# Antibody mutations against a mucin binding domain

The target is the mucin binding domain-containing protein of Lactobacillus helveticus, possibly just one domain of it.

Target sequence: MAETSENPETETQEAVINFIDLDQNGKQLTSSGVLRGMPGESINDLYSSEIPLKVIKKAGYKVVFNNFDIPGVTQRFSNNKVMIQIFTIGLSKKDSTEGNN

Starting antibody Fv, with heavy (HC) and light (LC) chains each numbered sequentially: VH: EVQLVESGGDLVKPGGSLKLSCAASGFTISSYAMSWVRQTPDKRLEWVATISRSDGFTYYPDTVKGRFTISRDNAKNTLYLQMSSLKSEDTAMYYCTRQRPRGSEDGEELSYWGQGTSVTVSS VL: NIMMTQSPSSLAVSAGEKVTMNCKSSQSLGYDLIFGYFLAWYQQKPGQSPKLLIYWGSTRASGVPDRFTGSGSGTDFTLTISSVQTEDLAVYYCHQLGDYYILTFGGGTKLEIK

Co-folded model of the target and the binder:
Amino acid sequence: MAETSENPETETQEAVINFIDLDQNGKQLTSSGVLRGMPGESINDLYSSEIPLKVIKKAGYKVVFNNFDIPGVTQRFSNNKVMIQIFTIGLSKKDSTEGNN
Amino acid sequence: EVQLVESGGDLVKPGGSLKLSCAASGFTISSYAMSWVRQTPDKRLEWVATISRSDGFTYYPDTVKGRFTISRDNAKNTLYLQMSSLKSEDTAMYYCTRQRPRGSEDGEELSYWGQGTSVTVSS
Amino acid sequence: NIMMTQSPSSLAVSAGEKVTMNCKSSQSLGYDLIFGYFLAWYQQKPGQSPKLLIYWGSTRASGVPDRFTGSGSGTDFTLTISSVQTEDLAVYYCHQLGDYYILTFGGGTKLEIK
């Protein structure tokens, strides 16, 4: 079953993986840049967080949450959205118990 | 060792057809996005087709859309480019190349290129 | 699509000289605070296929000598060879990394050694 560019399902979609500093109200540390693919294609095939996370952790950050690298889950381009897909990895230098009020 | 070997280039007349092959070794072809890039006689590099890793989605520039078809045979670990309605401007050296995810641990392997196969479209 | 324009189209220098070649994109290329810009440089020696030299704007690929330096930002990028060697005779291409599936290359800069 071959897909062509004339089918709406074959139009490319956009995604970005965003790395945010939770200590600074979600200020962006870095991103994947815009990734493009057809609906249903694996985003994990286009981008790996491995090296970005290695560098960020060496700078003293810890991963608080990761909405991109979910065990057993392949992130895929949407087939029914007109907006860019955003996957967020939240990072902090603080202990997770700090700042509770 | 990763290797890509292109073959099937020939001298053809305008309007003709030709099928190029790219035999891959040292990796599983279905694990990567694969592309064809051509080099015209004036030494310009021009992208002509990509097949994605997941589900084999295909991409083409308008210059070849409808005339060229990229495909692969996973059992033979081989990438193909079926060309039809060939024009003189399709004259080029054709390379296959492997794409790699952005941000991967070994960023030094952004692509591998074969040695190329020559296509000449002439009366 | 993103257009890539290289200059000069050719140049000739003596061995040991410094050379600079430029690449301009039609749109600002993506930037990663960790890696750098989504731009690569390729070297193609006579009779050979292209070989990756620089990726993410400034990172040298494995085995690439220190004399090769990539720099630049936004839409303007530079490849510099600090002391040209005779084996550096090649055509150099820039390539944007902003789209994985739709590839765009500059027109190339031919380097000749006097």

None of these binders has been made or tested; all structures and effects on binding are predictions.

## CDR-H2 and the light-chain loops

Would you expect HC Y59→K to improve, impair or maintain binding?

Result: It likely impairs binding. In CDR-H2, the tyrosine rests against target M38 and E41, hydrogen-bonding to the backbone of the first and to the second. Lysine could in principle pair with E41, but the model cannot place this design reliably, suggesting that charge is no substitute for the ring and its hydroxyl. The starting design remains the template, the best so far.

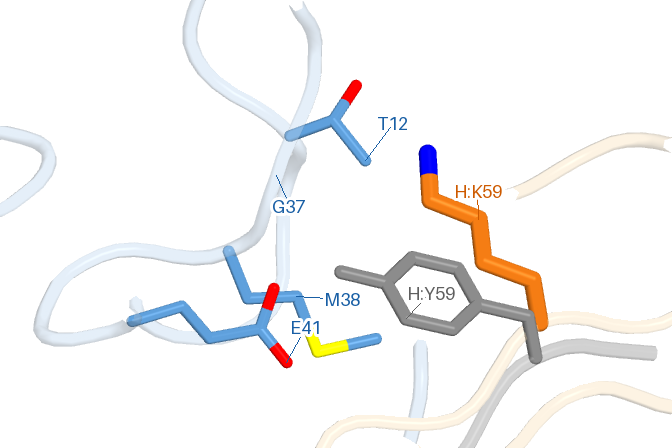
HC Y59→K is overlaid on the template's pose near target M38 and E41, with the old side chain gray, the new one orange and target residues blue. The close-ups each come from a single predicted structure, whose polar contacts are dashed; the text follows the consensus of the predictions, so the two can differ.

Are HC R53→K and LC Y100→I tolerated without loss of predicted affinity?

Result: Yes, and predicted affinity even improves greatly. The lysine in CDR-H2 keeps the salt bridge to target D45, the isoleucine in CDR-L3 still meets L46, and HC F57 gains contact with target G40. A compact hydrophobic side chain may suit the leucine, but such similar contacts do not explain the gain or say which mutation supplies it. Both enter the template.

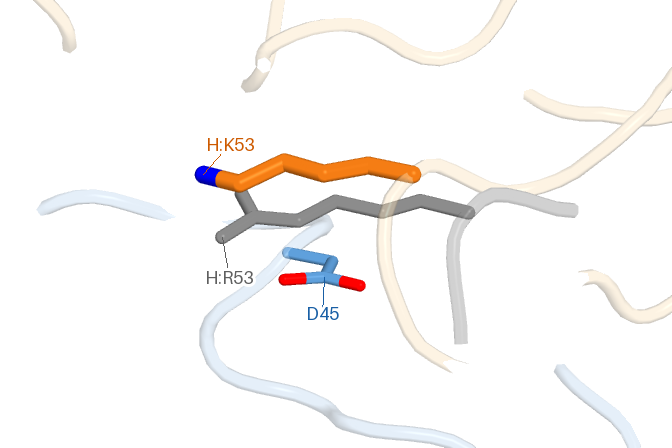
HC R53→K is shown beside target D45.

How should HC F57→Y with LC D32→G compare with the template?

Result: Binding is likely impaired. The tyrosine keeps target M38 and E41, trading contact with G40 for a hydrogen bond to the P39 backbone. In CDR-L1, glycine gives up the aspartate's hydrogen bond to target T30, and LC L33 loses T30 too. LC Y31 gains a backbone bond there, but the rearrangement apparently does not compensate. Neither mutation is kept.

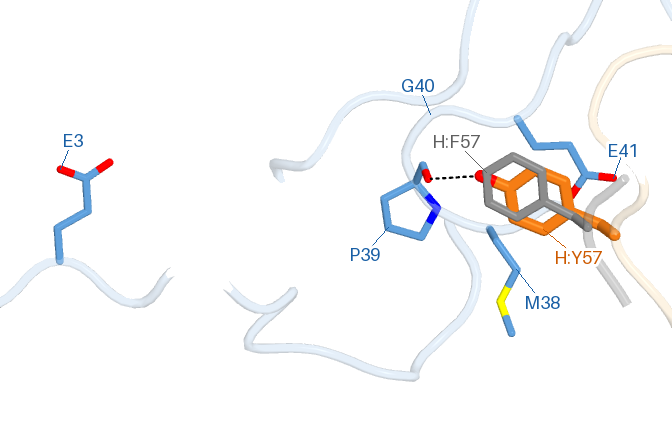
HC F57→Y is shown with target M38, P39, G40 and E41.

Good or bad for predicted binding: HC D55→E with HC Y59→F?

Result: Very bad, and no dependable complex emerges. In the template, HC D55 forms a salt bridge with target R76; glutamate keeps the charge but lengthens its reach. Phenylalanine lacks the hydroxyl available for bonding to target M38 and E41. Either conservative change could upset a precise geometry, and the template stands.

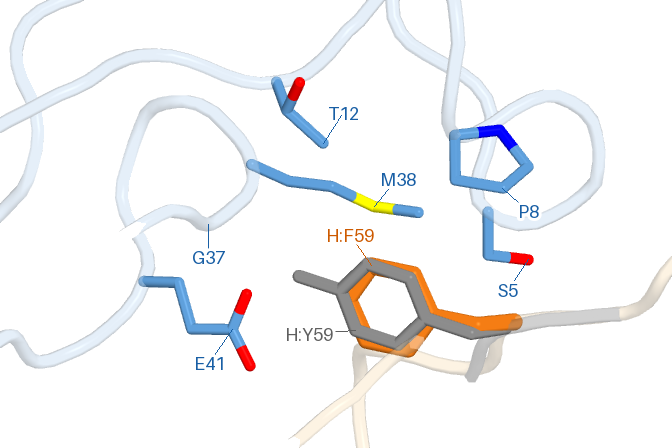
HC Y59→F is overlaid on the template's pose near target P8, M38 and E41.

If you tried HC Y59→F with LC F38→N, what would you anticipate?

Result: A steep predicted decline, again with no trustworthy pose. Besides removing the hydroxyl, this design replaces a CDR-L1 ring lying against target G33 with a small polar amide. Suspicion falls on HC Y59→F, common to both designs, although it is never tested alone. Both mutations are dropped.

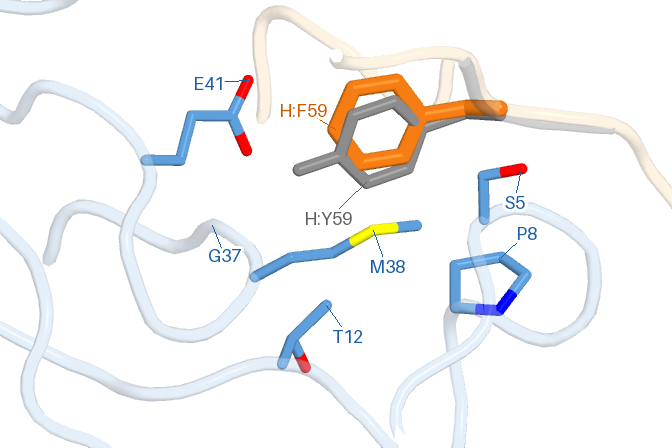
HC Y59→F is superimposed on the template's pose beside target G37, M38 and E41.

## CDR-H3 and the flanking loops

Do HC D55→H and HC P101→F seem likely to improve, impair or maintain binding?

Result: They likely impair it severely. Histidine only grazes target R76, so the salt bridge disappears. In CDR-H3, phenylalanine extends the proline's contact with target L46 and Y47 to D45 and S48, while HC R102 loses its bond to the target V34 backbone. The missing charge or the bulky ring could be responsible, and neither is retained.

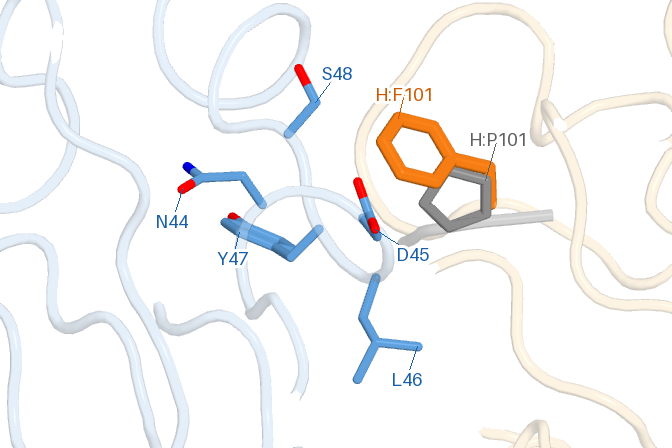
HC P101→F is shown against target D45, L46, Y47 and S48.

Can HC R102→N and HC G103→H be tolerated without losing predicted affinity?

Result: No, much of it is lost, and the pose becomes uncertain. The template's arginine lies along target L35 and Y47 and hydrogen-bonds to the backbone of S32 and V34. Its own main chain pairs with target L46 and S48, and the glycine's pairs with I51. Asparagine probably lacks the reach, while histidine may crowd this close backbone approach. The template is unchanged.

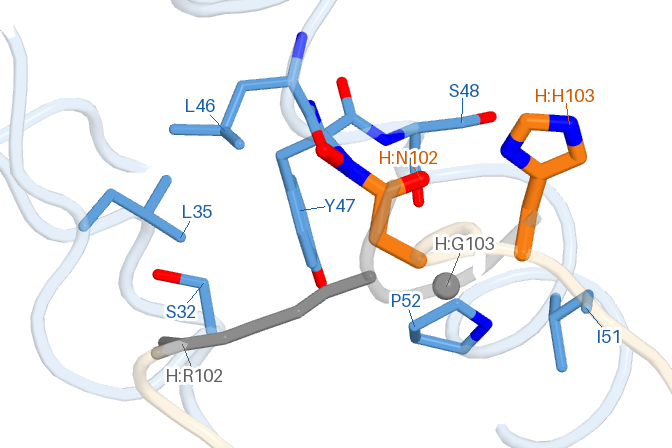
HC R102→N and G103→H are shown with target S32, L35, Y47 and I51.

Relative to the template, what outcome do you expect from LC D32→M?

Result: Binding is likely much impaired. Methionine cannot reproduce the aspartate's hydrogen bond and only brushes target T30. LC L33 also lets go of T30, and HC Y59 loses its bond to the target M38 backbone. A long nonpolar side chain seems ill suited to this polar strand, so it is set aside.

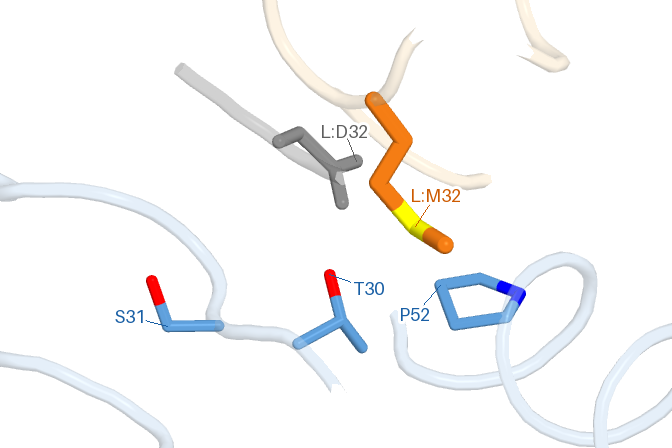
LC D32→M is shown near target T30, S31 and P52.

Is HC T58→I with HC R102→P good or bad for modelled binding?

Result: Very bad, with no reliable placement on the target. The threonine in CDR-H2 has only marginal contact with target M38. Proline removes both the arginine's long side chain and the backbone NH available for hydrogen bonding, which makes it the likelier cause, though the pair cannot be separated. Neither goes forward.

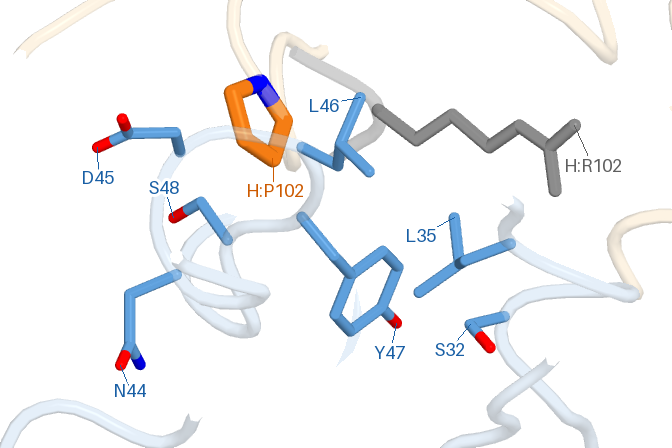
HC R102→P is overlaid on the template's pose among target S32, L35, L46 and Y47.

What would you anticipate from HC T58→S alone?

Result: A predicted decline. Serine, like threonine, hardly reaches the target, skimming T4 and M38, yet HC S54 loses its backbone hydrogen bond to target D45. The branched threonine may help shape CDR-H2 from outside the main contact, and it stays.

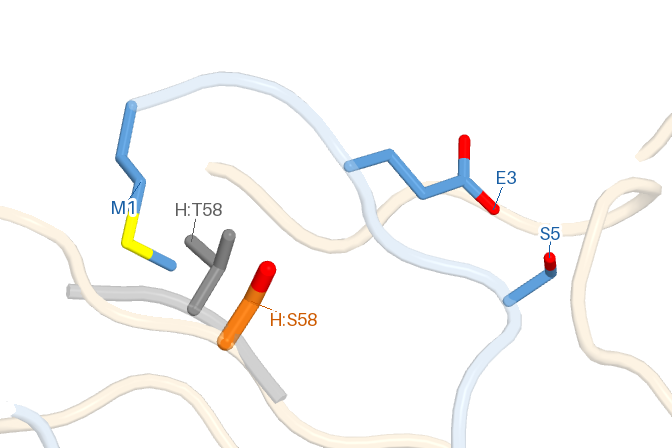
HC T58→S is shown near target M1, E3 and S5.

By your estimate, does HC P101→I improve, impair or maintain binding?

Result: It likely improves binding. Isoleucine keeps target L46 and Y47 and adds D45, even as HC F57 loses target G40 and LC L33 loses target T30. A medium-sized aliphatic side chain plausibly fits this hydrophobic patch better than proline, without the bulk of phenylalanine. The mutation joins the template.

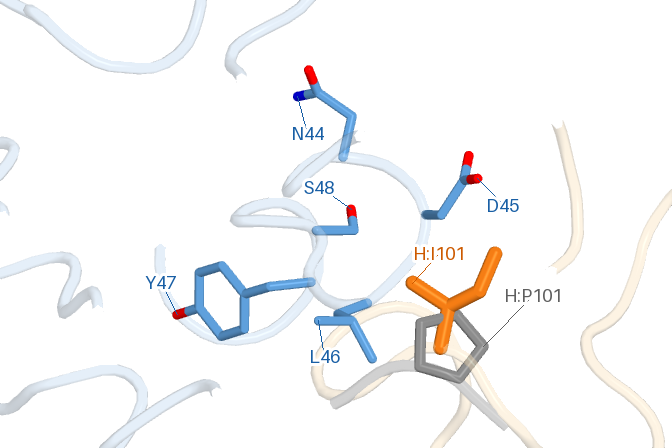
HC P101→I is shown against target D45, L46 and Y47.

## Around target E41 and L46

Is HC Y59→Q tolerated without loss of predicted affinity?

Result: No, predicted affinity falls. Glutamine makes no lasting contact where tyrosine held target M38 and E41, and the binder shifts. HC F57 moves from target M38 to R36, G37 and L46, and the salt bridge from HC D55 to target R76 breaks. A flexible polar side chain apparently cannot anchor the loop, so tyrosine stays.

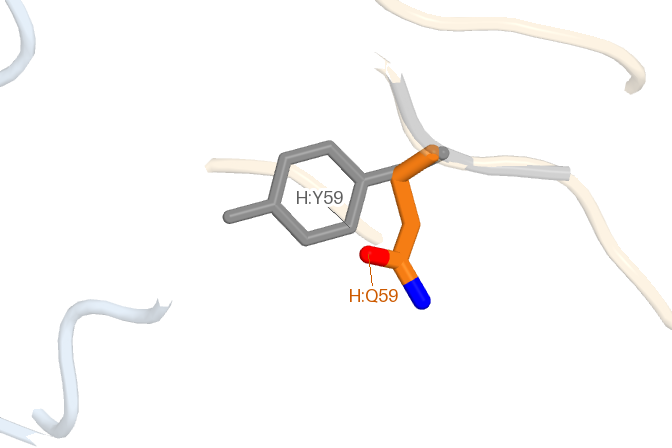
HC Y59→Q is shown with the old binder laid onto the new pose and no target residue near enough to draw.

Where do you expect HC F57→G with LC Y101→W to stand against the template?

Result: Likely far below it, with no convincing pose. Glycine removes the ring covering target M38 and E41. In CDR-L3, tryptophan replaces a tyrosine that contacts target L46 and hydrogen-bonds to E41. Lost packing on one side of E41 or excess bulk on the other could explain this, and both mutations are discarded.

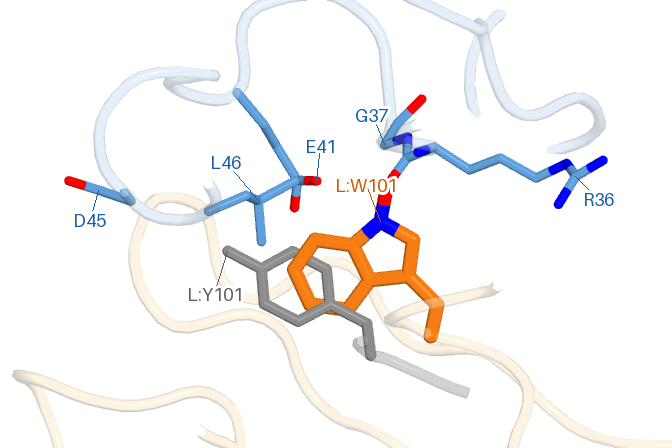
LC Y101→W is shown with target R36, E41 and L46.

Good or bad for predicted binding: HC I101→V with LC D99→Q?

Result: Very bad. Valine keeps target D45, L46 and Y47 and adds S48, while glutamine, like the aspartate before it, is only loosely near target R36. HC R102 loses contact with target L35. A smaller side chain and a lost negative charge may both matter, but the contacts hardly explain so large a drop. The template holds.

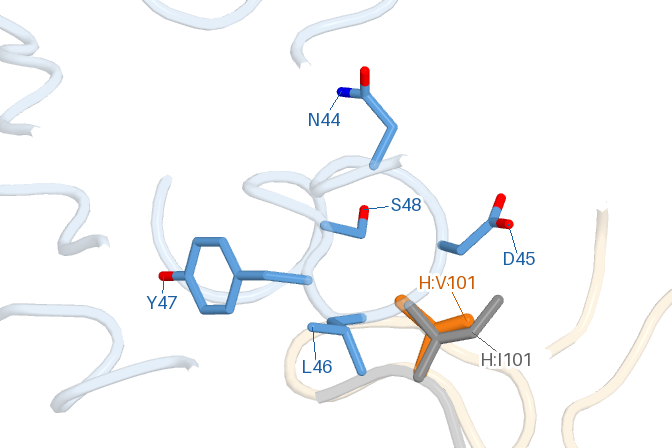
HC I101→V is shown beside target D45, L46, Y47 and S48.

If you tried HC E105→D with LC Y101→K, what outcome would you anticipate?

Result: A large predicted decline. Lysine forms a salt bridge with target E41 and contacts R36 and L46, while LC D99 pairs with target R36. In CDR-H3, however, the aspartate settles against target E50 and I51, gaining a backbone hydrogen bond but bringing like charges together. That repulsion or the missing aromatic ring may outweigh the new bridges. Neither mutation is adopted.

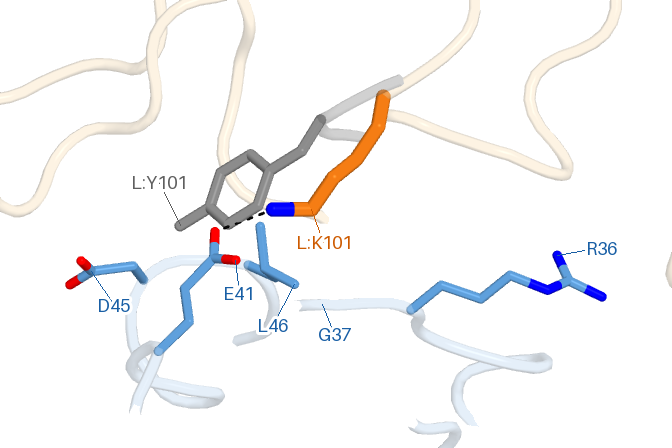
LC Y101→K is shown with target R36, E41 and L46.

## Along target T30 to R36 and S48 to I51

Would you estimate that LC D32→T with LC G98→Y improves, impairs or maintains binding?

Result: It likely improves binding. Threonine sits lightly along target T30 to G33 without the aspartate's hydrogen bond, so that bond seems dispensable here. In CDR-L3, tyrosine lies against target V34 and R36, which glycine scarcely reached. LC D99 gains a salt bridge to target R36 and LC F35 reaches target Y47, though LC Y101 loses its bond to target E41. Filling the gap is an attractive explanation, but credit belongs to the pair, and both enter the template.

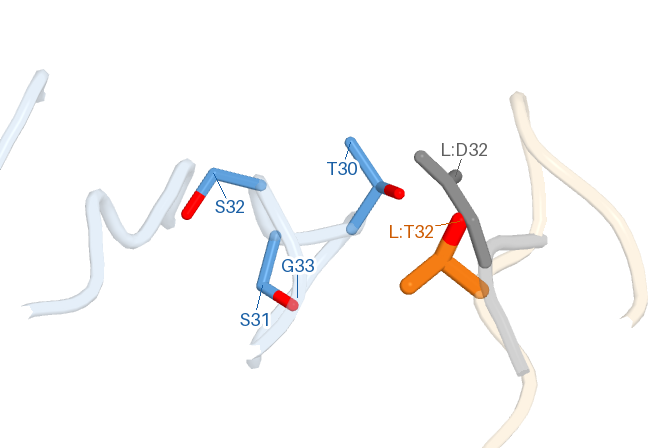
LC D32→T is shown alongside target T30, S31, S32 and G33.

Does predicted affinity survive HC Y59→R with HC R102→L?

Result: No, it drops sharply, and the model finds no secure pose. Arginine, like lysine earlier, offers target E41 a charge in place of the tyrosine ring. Leucine could still meet target L35 and Y47, but its side chain cannot hydrogen-bond to S32 or V34. Either loss might suffice, and the template is retained.

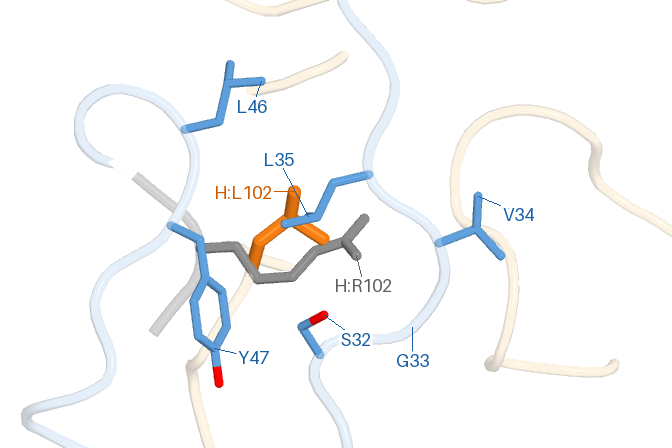
HC R102→L is shown among target S32, V34, L35 and Y47.

What do you expect of HC S54→M with HC S104→R, relative to the template?

Result: Binding is likely much impaired. Methionine loses the serine's side-chain and backbone hydrogen bonds to target D45. In CDR-H3, arginine turns a glancing contact with target S48 into packing but forms no salt bridge with nearby E50. That seems poor compensation for releasing D45, and neither mutation is kept.

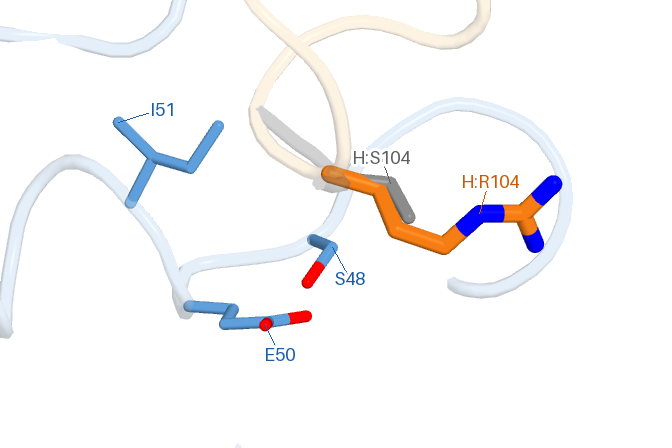
HC S104→R is shown near target S48, E50 and I51.

## The interface as a whole

The best design carries HC R53→K and P101→I with LC D32→T, G98→Y and Y100→I. It is predicted to bind far better than the start, with a confidently modelled interface.

Final sequence: VH: EVQLVESGGDLVKPGGSLKLSCAASGFTISSYAMSWVRQTPDKRLEWVATISKSDGFTYYPDTVKGRFTISRDNAKNTLYLQMSSLKSEDTAMYYCTRQRIRGSEDGEELSYWGQGTSVTVSS VL: NIMMTQSPSSLAVSAGEKVTMNCKSSQSLGYTLIFGYFLAWYQQKPGQSPKLLIYWGSTRASGVPDRFTGSGSGTDFTLTISSVQTEDLAVYYCHQLYDIYILTFGGGTKLEIK

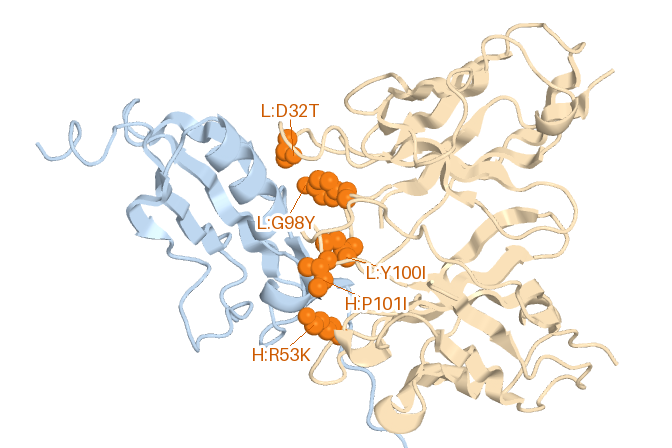
The final complex is shown with the target pale blue, the binder pale orange and the mutated side chains as orange spheres.

The predictions favor aromatic side chains around target M38 and E41: HC F57, LC Y101 and especially HC Y59, where every design with a replacement fares worse. Beside them, they favor small, polar HC S54 and lysine at HC 53 facing target D45, acidic HC D55 facing target R76, and HC T58 supporting the loop.

At target L46 and Y47, they favor isoleucine at HC 101 and LC 100, with HC R102 reaching the target backbone and HC G103 allowing a close approach. Along the target strand, they favor LC T32 together with LC Y98, and an acidic LC D99 opposite target R36. Several of these preferences rest on paired mutations and remain tentative.

The designs suggest avoiding methionine at LC 32, replacements for HC R102, acidic side chains pressed against target E50, and swaps of an interface ring for a charge. Extra contacts alone do not guarantee better predicted binding.